Student: The target is a cupredoxin domain-containing protein from Gemmatimonas sp.: MMRPRSANPILRSVVPVLVLAACASGDSGTSDNVVTNPAPTRPDTLDVFTPGNIFSPTSAEIRVGGTIRWRISESPDGRGHNVIFSGNAAGKPADIPIVKGVVVPRTFTRTGTFPYTCTIHPGMDGDVVVR

The starting design is a 73-residue minibinder: MSREEMEEFLRYLKQLYRYGLISEEEMYRQILSVADDFAKDPEVLRTFREVLTKYFGGEFKDLLEEYDRRFLQ

Here is the predicted structure of the unmutated complex.
């Protein structure tokens, strides 16, 4: 059975988000206590979680000089995750070796797109966009 | 994935949605993908459903219905 069609029950939500970023953030910290995070566009610090075998968010955009904190969980198979950057772009940070149950920061000092993968789990990919 | 990690993840993911950094479709996709990664662990699936109710049950009932359909029978 083909199952790339994950979307039918939830598709009613396909609102283009570009302008909504401003509207959504206009909520002024209403649930408030957890406003430790986010600028609506290019934050100085952004967390990337590894629930299951995904990076969340999959594409993380930060400002030059910003920090990504990978919050690395134990994977479902118990092996953990690594973060292996590809390419040779200037400012590519060091890889993160396989770990679990830890938070690992990396600071990005150059603009660009820095793709990475977990080599433990096929298809577990992400990138950092630094602007 | 512990209950504490589930709560941290889901709170953060909902905030990304509220600030417009991910779409509702992407948020749903990530949640369902995580559940699929734990498809062989009914205790994790049940605990994750409880946490989903806590953070998503008021506004995102169609997600909870889809979750139940796929993973909890």
């Amino acid at each position: 059975m083909m199952r790339p069609r994950s979307a039918n029950p939830i598709l009613r939500s396909v609102v283009p988000v570009l302008v909504l970023a401003a509207c959504a953030s206009g909520d002024s910290g209403t649930s408030d206590n957890v406003v430790t995070n986010p600028a609506p566009t290019r934050p100085d610090t952004l967390d990337v979680f590894t629930p299951g075998n995904i990076f969340s968010p999959t594409s993380a955009e930060i400002r030059v000089g910003g920090t990504i904190r990978w919050r690395i969980s134990e994977s479902p198979d118990g092996r953990g995750h690594n973060v292996i950057f590809s390419g040779n772009a200037a400012g590519k940070p060091a890889d993160i070796p396989i770990v679990k149950g830890v938070v690992v920061p990396r600071t990005f000092t150059r603009t660009g797109t820095f793709p990475y993968t977990c080599t433990i789990h096929p298809g577990m990919d992400g990138d950092v966009v630094v602007r | 994935m512990s209950r504490e990690e589930m709560e941290e993840f889901l709170r953060y993911l909902k905030q990304l949605y509220r600030y417009g950094l991910i779409s509702e479709e992407e948020m749903y996709r990530q949640i369902l993908s995580v559940a699929d990664d734990f498809a062989k662990d009914p205790e994790v699936l049940r605990t994750f459903r409880e946490v989903l109710t806590k953070y998503f049950g008021g506004e995102f009932k169609d997600l909870l219905e889809e979750y139940d359909r796929r993973f909890l029978q």

Where do they meet?

Tutor: The binder's first two helices lie against target strand residues Phe49 and Arg71 and the neighbouring loops, including Pro51 to Ile54, Ser56, Pro57 and Pro76. Nothing here is measured; all structures and effects are predicted. Each step makes substitutions in the baseline, the best binder so far, and is compared with it.

Student: The first step combines p.Phe9Tyr and p.Leu13Phe in helix 1. Phe9 rests on target Phe49 and Pro51, while Leu13 grazes target Ser56. Better, worse or tie?

Tutor: Far worse, by prediction. No reliable pose emerges, so contacts cannot explain the loss or divide the blame.

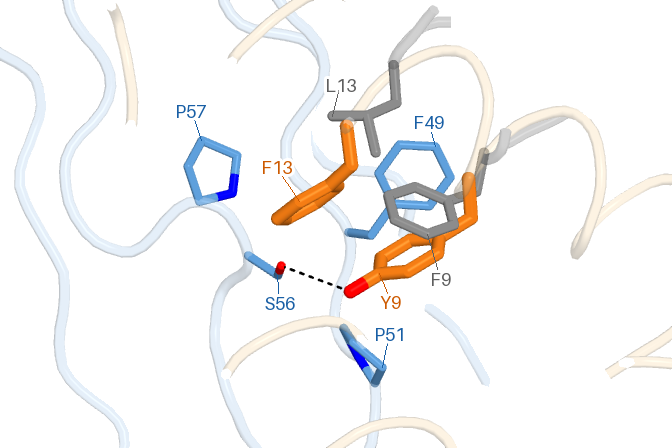
Substitutions p.Phe9Tyr and p.Leu13Phe, with old side chains gray, new ones orange, and target Phe49, Pro51, Ser56 and Pro57 blue. Dashes in these pictures mark polar contacts in a single prediction; the text follows the consensus of the predictions, so the two can differ.

Student: Binder Tyr12, in helix 1, touches target Phe49 and hydrogen-bonds to the target's Asp47 backbone. What should I expect from p.Tyr12Val?

Tutor: Expect weaker binding. Valine only brushes target Leu20, the binder shifts, and its Glu8 loses a salt bridge to target Arg71. Valine is probably too short to replace the ring.

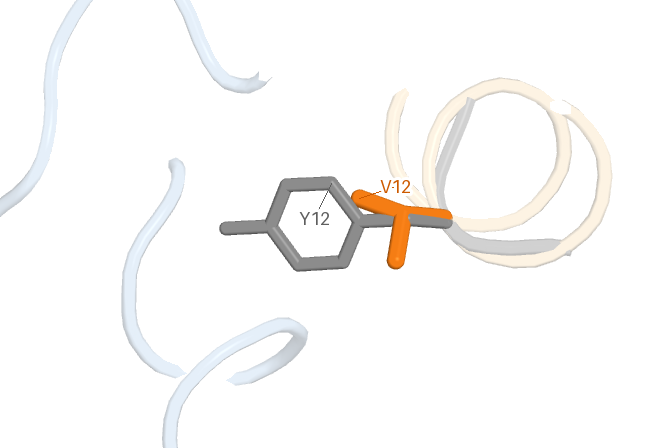
Substitution p.Tyr12Val, with the old binder overlaid on the new pose and no target residue close enough to draw.

Student: Suppose helix 1 carries p.Glu5Gln and p.Phe9Met. Glu5 just reaches target Ser73, and Phe9 covers target Phe49 and Pro51. Is the binder poorer?

Tutor: Yes, it is predicted to be much poorer. It cannot be placed confidently, which leaves the cause open.

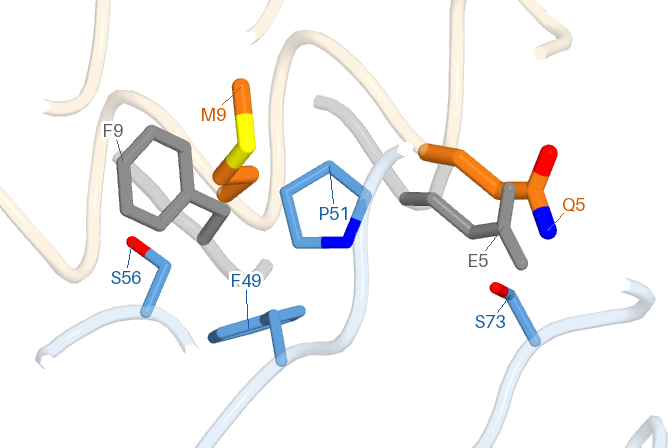
Substitutions p.Glu5Gln and p.Phe9Met near target Phe49, Pro51, Ser56 and Ser73.

Student: Binder loop residue Leu21 contacts target Pro40. Asp37, in helix 2, meets target Gly52 and hydrogen-bonds to the target's Asn53 backbone. Does p.Leu21Lys with p.Asp37Ser improve binding?

Tutor: No, predicted binding worsens. Lys21 finds no lasting partner, and Ser37 skims the target loop without that hydrogen bond. Either loss could matter.

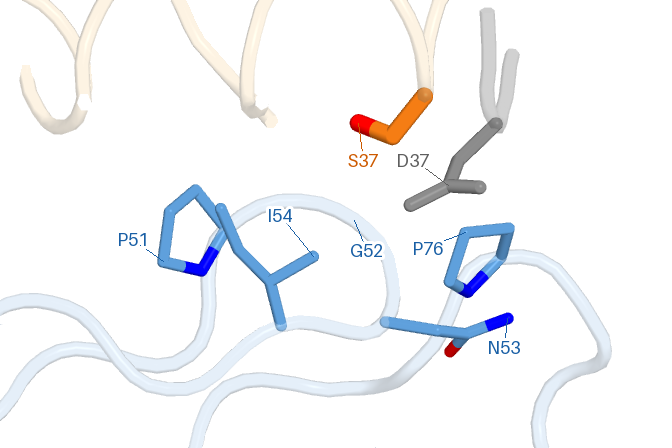
Substitution p.Asp37Ser beside target Pro51, Gly52 and Asn53.

Student: Imagine only p.Phe9Gln, replacing the ring on target Phe49 and Pro51. How does affinity compare?

Tutor: Computed affinity is far below the baseline's, with no dependable pose. A polar amide presumably suits that hydrophobic patch poorly.

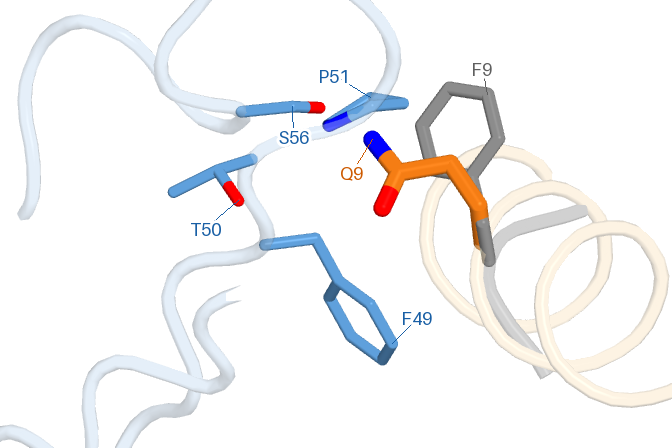
Substitution p.Phe9Gln overlaid on the earlier pose, near target Phe49, Thr50, Pro51 and Ser56.

Student: How would you tag p.Phe9Leu with p.Asp37Asn, changing the residues on target Phe49 and Pro51 and on target Gly52 and Asn53?

Tutor: Far worse, as modelled. Both replacements keep those contacts, but the pose shifts: binder Gln30 leaves target Ile54, and binder Phe38 leaves target Pro76. Other contacts form, so the size of the drop is hard to explain.

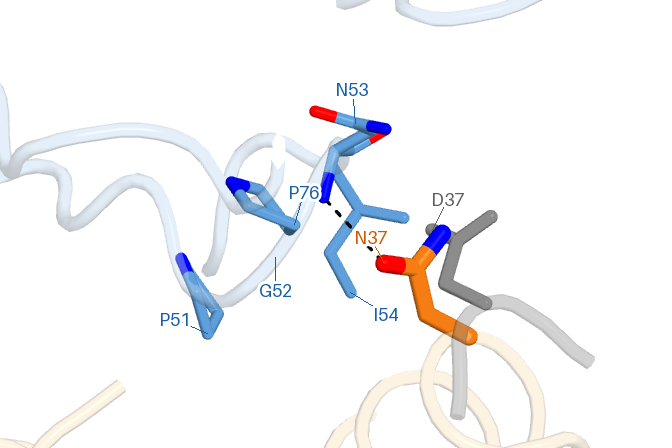
Substitution p.Asp37Asn beside target Gly52, Asn53 and Ile54.

Student: What about p.Leu21Met with p.Phe38Tyr? Leu21 touches target Pro40, and Phe38, in helix 2, lies against target Gly52 and Pro76.

Tutor: Expect stronger binding; this becomes the baseline. In a shifted pose, Met21 reaches target Leu46, while Tyr38 keeps the old ring's partners. Flexible methionine may fit better, but neither substitution is tested alone.

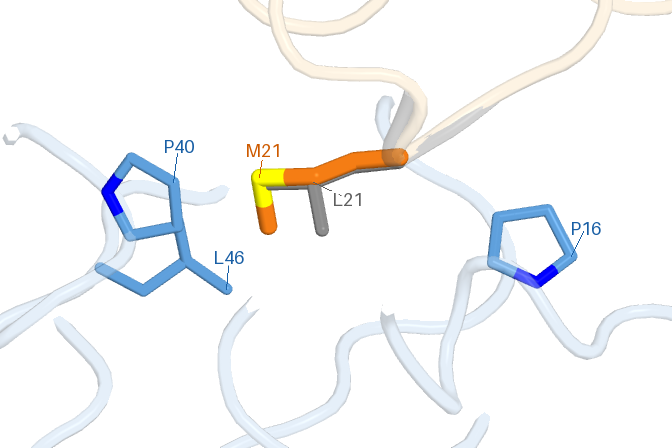
Substitution p.Leu21Met near target Pro16, Pro40 and Leu46, with the old binder overlaid on the new pose.

Student: Suppose we add p.Glu5Tyr and p.Phe9Ile. Glu5 grazes target Ser73, and Phe9 now touches target Phe49, Pro51 and Ser56. Is binding poorer?

Tutor: Yes, the prediction is poorer. Tyr5 spreads over target Phe49, Thr50, Pro51 and Ser73 and gains backbone hydrogen bonds, while Ile9 keeps target Phe49 and Pro51. Losing the Phe9 ring may outweigh whatever tyrosine adds.

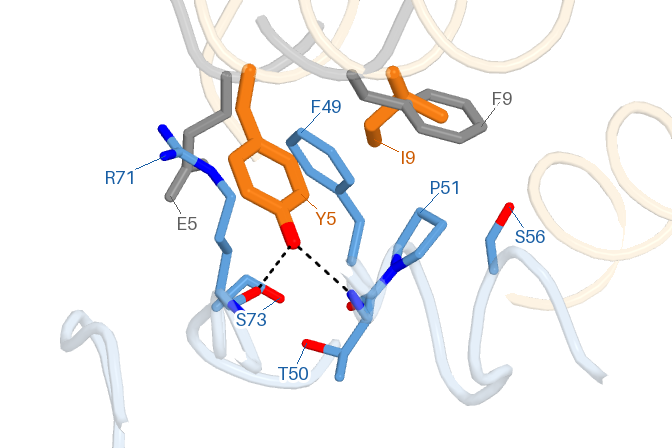
Substitutions p.Glu5Tyr and p.Phe9Ile near target Phe49, Thr50, Pro51, Arg71 and Ser73.

Student: Does p.Phe9Leu alone, at that same patch, improve binding?

Tutor: No, predicted binding is much worse, and no convincing pose appears. Hydrophobicity alone seems insufficient; the flat ring probably matters.

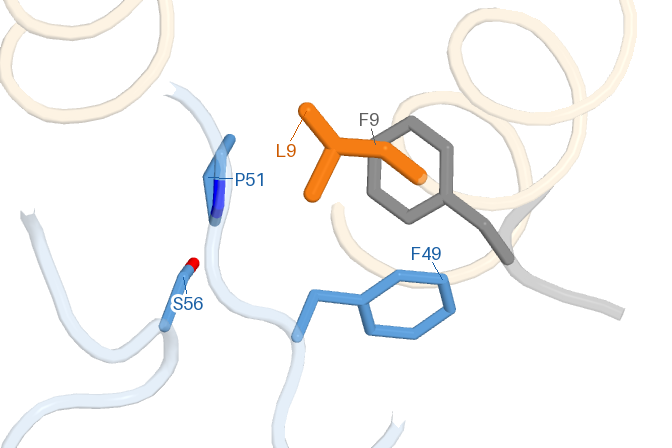
Substitution p.Phe9Leu beside target Phe49, Pro51 and Ser56.

Student: Imagine p.Phe60Ile, in a binder loop with no persistent target contact. How does affinity compare?

Tutor: Predicted affinity is comparable, so the baseline stays. The pose shifts, but Ile60 also lacks a steady target partner, which probably explains the tie.

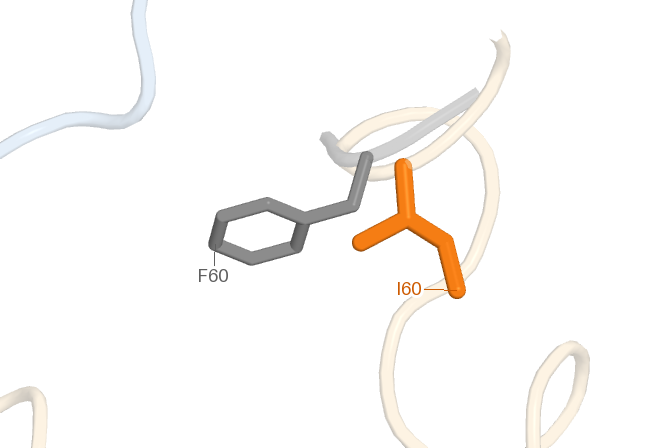
Substitution p.Phe60Ile, with the old binder overlaid on the new pose and no target residue within drawing range.

Student: Binder Leu16, in helix 1, leans on target Pro57. Is p.Leu16Tyr better, worse or a tie?

Tutor: Far better in the prediction, and it joins the baseline. Tyr16 still meets Pro57, while the pose shifts and binder Tyr12 loses its bond to target Asp47. Aromatic rings often stack well on proline, a plausible reason, though no new partner accounts for the gain.

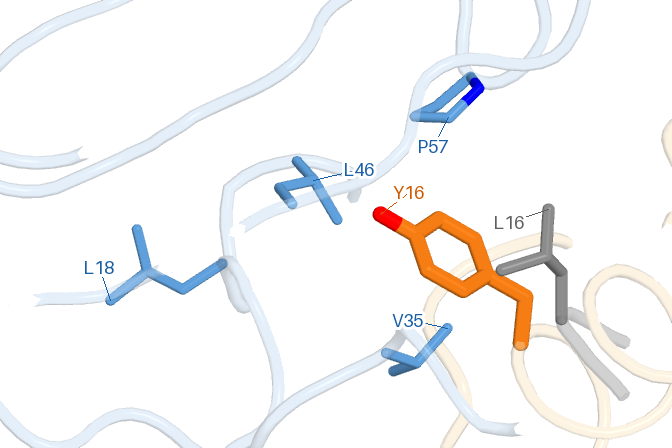
Substitution p.Leu16Tyr among target Leu18, Val35, Leu46 and Pro57.

Student: What should I expect from p.Glu5Tyr with p.Ser33Leu? Glu5 now rests on target Ser73, and Ser33, in helix 2, brushes target Ile54.

Tutor: Expect stronger binding; both are carried forward. Tyr5 covers target Phe49, Thr50, Pro51, Arg71 and Ser73, hydrogen-bonding to the Thr50 and Arg71 backbones. Leu33 settles against target Ile54. Both plausibly bury more surface, though their shares are unknown.

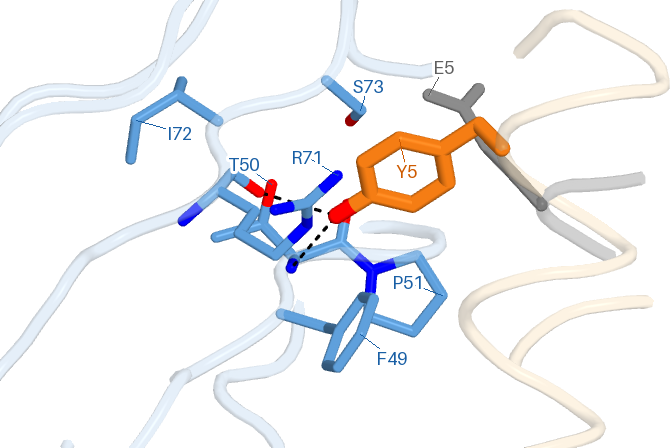
Substitution p.Glu5Tyr near target Phe49, Thr50, Pro51, Arg71 and Ser73.

Student: Suppose helix 2 carries p.Gln30Phe and p.Val34Leu. Gln30 touches target Ile54 and hydrogen-bonds to target Ser56; Val34 sits on target Pro51 and Ile54. A poorer binder?

Tutor: Yes, far poorer as computed, and in a different pose. Phe30 meets target Val14, Pro51 and Ile54 but lacks the hydrogen bond, and Leu34 keeps only Pro51. Extra bulk or the lost bond may be responsible.

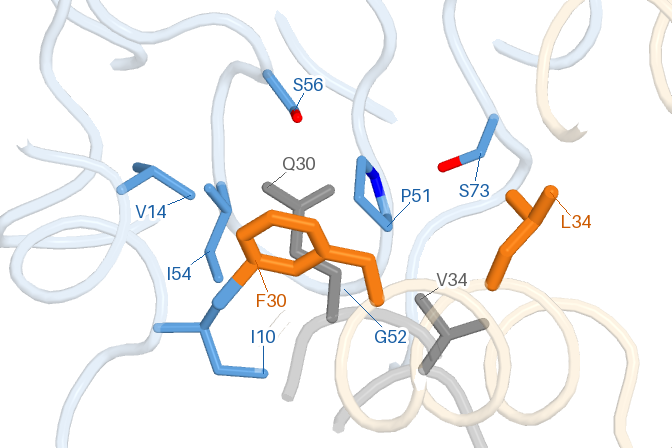
Substitutions p.Gln30Phe and p.Val34Leu near target Val14, Pro51, Ile54 and Ser56.

Student: Binder Asp37 still lies against target Gly52 and Asn53. Does p.Asp37His improve binding?

Tutor: No, it is predicted to be roughly neutral and is not kept. His37 preserves those contacts and the Asn53 backbone bond, suggesting that negative charge is dispensable here.

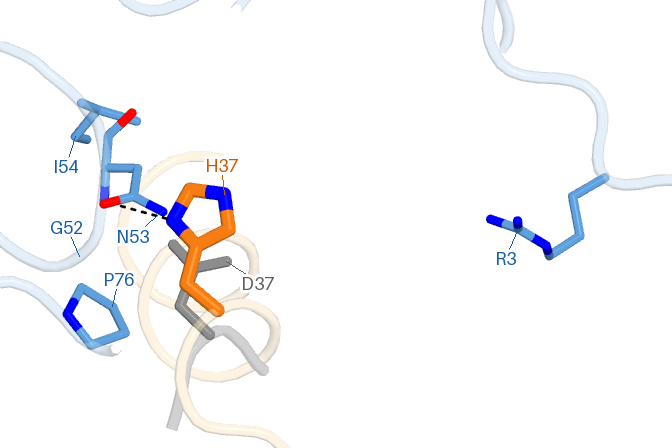
Substitution p.Asp37His beside target Gly52, Asn53, Ile54 and Pro76.

Student: Imagine p.Phe9Tyr with p.Leu33Asp, where Phe9 covers target Phe49 and Pro51 and Leu33 meets target Ile54. How does affinity compare?

Tutor: Modelled affinity is lower. Tyr9 keeps both partners, but Asp33 loses hold of Ile54, and binder Tyr12 loses a hydrogen bond it makes to target Ser56 in the baseline. A charge probably suits Ile54 poorly, though the added hydroxyl may also cost something.

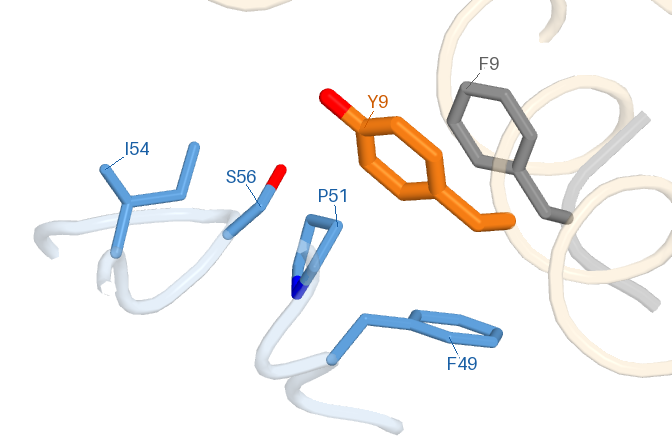
Substitution p.Phe9Tyr near target Phe49, Pro51, Ile54 and Ser56.

Student: Tag p.Tyr5Asn with p.Asp37Trp. Tyr5 bonds to the target backbone at Thr50 and Arg71, and Asp37 does so at Asn53.

Tutor: Far worse, by prediction. Asn5 makes no stable contact, and Trp37 touches target Gly52, Asn53, Ile54 and Pro76 without the hydrogen bond. Losing backbone anchors on both helices is a likely cause.

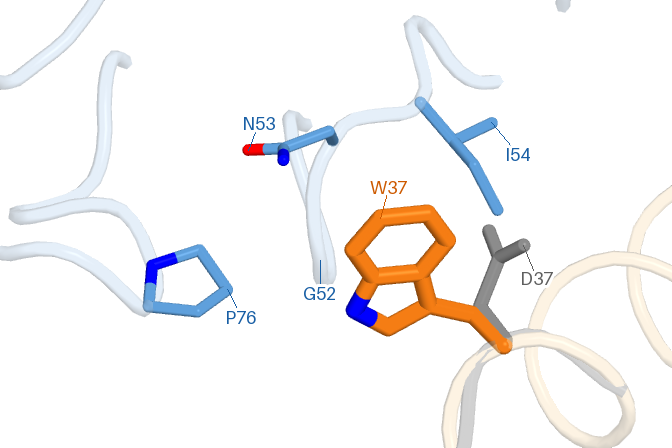
Substitution p.Asp37Trp near target Gly52, Asn53, Ile54 and Pro76, with the old binder overlaid on the new pose.

Student: What should I expect from p.Glu8Asn with p.Tyr12Ile? Both old residues touch target Phe49. Glu8 also pairs with target Arg71, while Tyr12 bonds to target Ser56 and meets target Pro57.

Tutor: Expect roughly unchanged binding, so the baseline stands. Both replacements keep only Phe49. New contacts may compensate: binder Tyr16 bonds to the target's Asp47 backbone, and binder Met21 meets target Leu46.

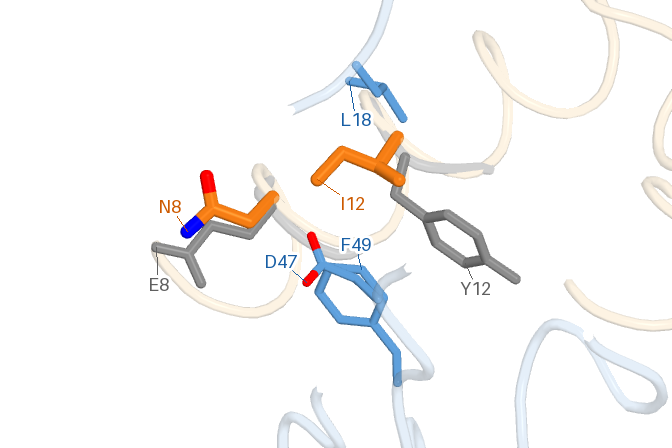
Substitutions p.Glu8Asn and p.Tyr12Ile near target Leu18, Asp47 and Phe49, with the old binder overlaid on the new pose.

Student: Which design is best overall?

Tutor: The one carrying p.Glu5Tyr, p.Leu16Tyr, p.Leu21Met, p.Ser33Leu and p.Phe38Tyr. Its interface is confidently modelled, and its predicted binding is far better than the start's: MSREYMEEFLRYLKQYYRYGMISEEEMYRQILLVADDYAKDPEVLRTFREVLTKYFGGEFKDLLEEYDRRFLQ

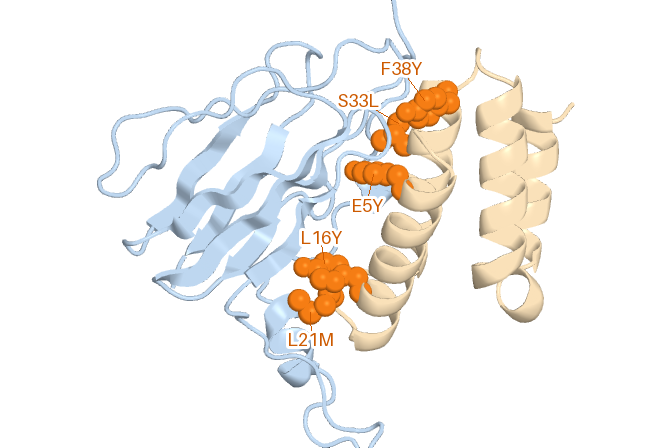
The final complex, with the target pale blue, the binder pale orange and side chains that differ from the start as orange spheres.

Student: So what does this target want from a binder?

Tutor: The predictions favor an aromatic face on helix 1: Phe9 on target Phe49 and Pro51, Tyr16 on target Pro57, and Tyr5 reaching the target backbone at Thr50 and Arg71. Binder positions 8 and 12 tolerate one joint replacement, although valine alone at 12 fares worse.

On helix 2, they favor hydrophobic Leu33 and Val34 around target Ile54, Gln30 bonding to target Ser56, aspartate or histidine at 37 bonding to the target's Asn53 backbone, and a ring at 38 against target Pro76. Most of that evidence comes from paired substitutions, so individual roles are less certain.

They disfavor enlarging binder positions 30 and 34 together, probably a charge at 33, and above all replacing Phe9: every variant lacking it is predicted to bind worse.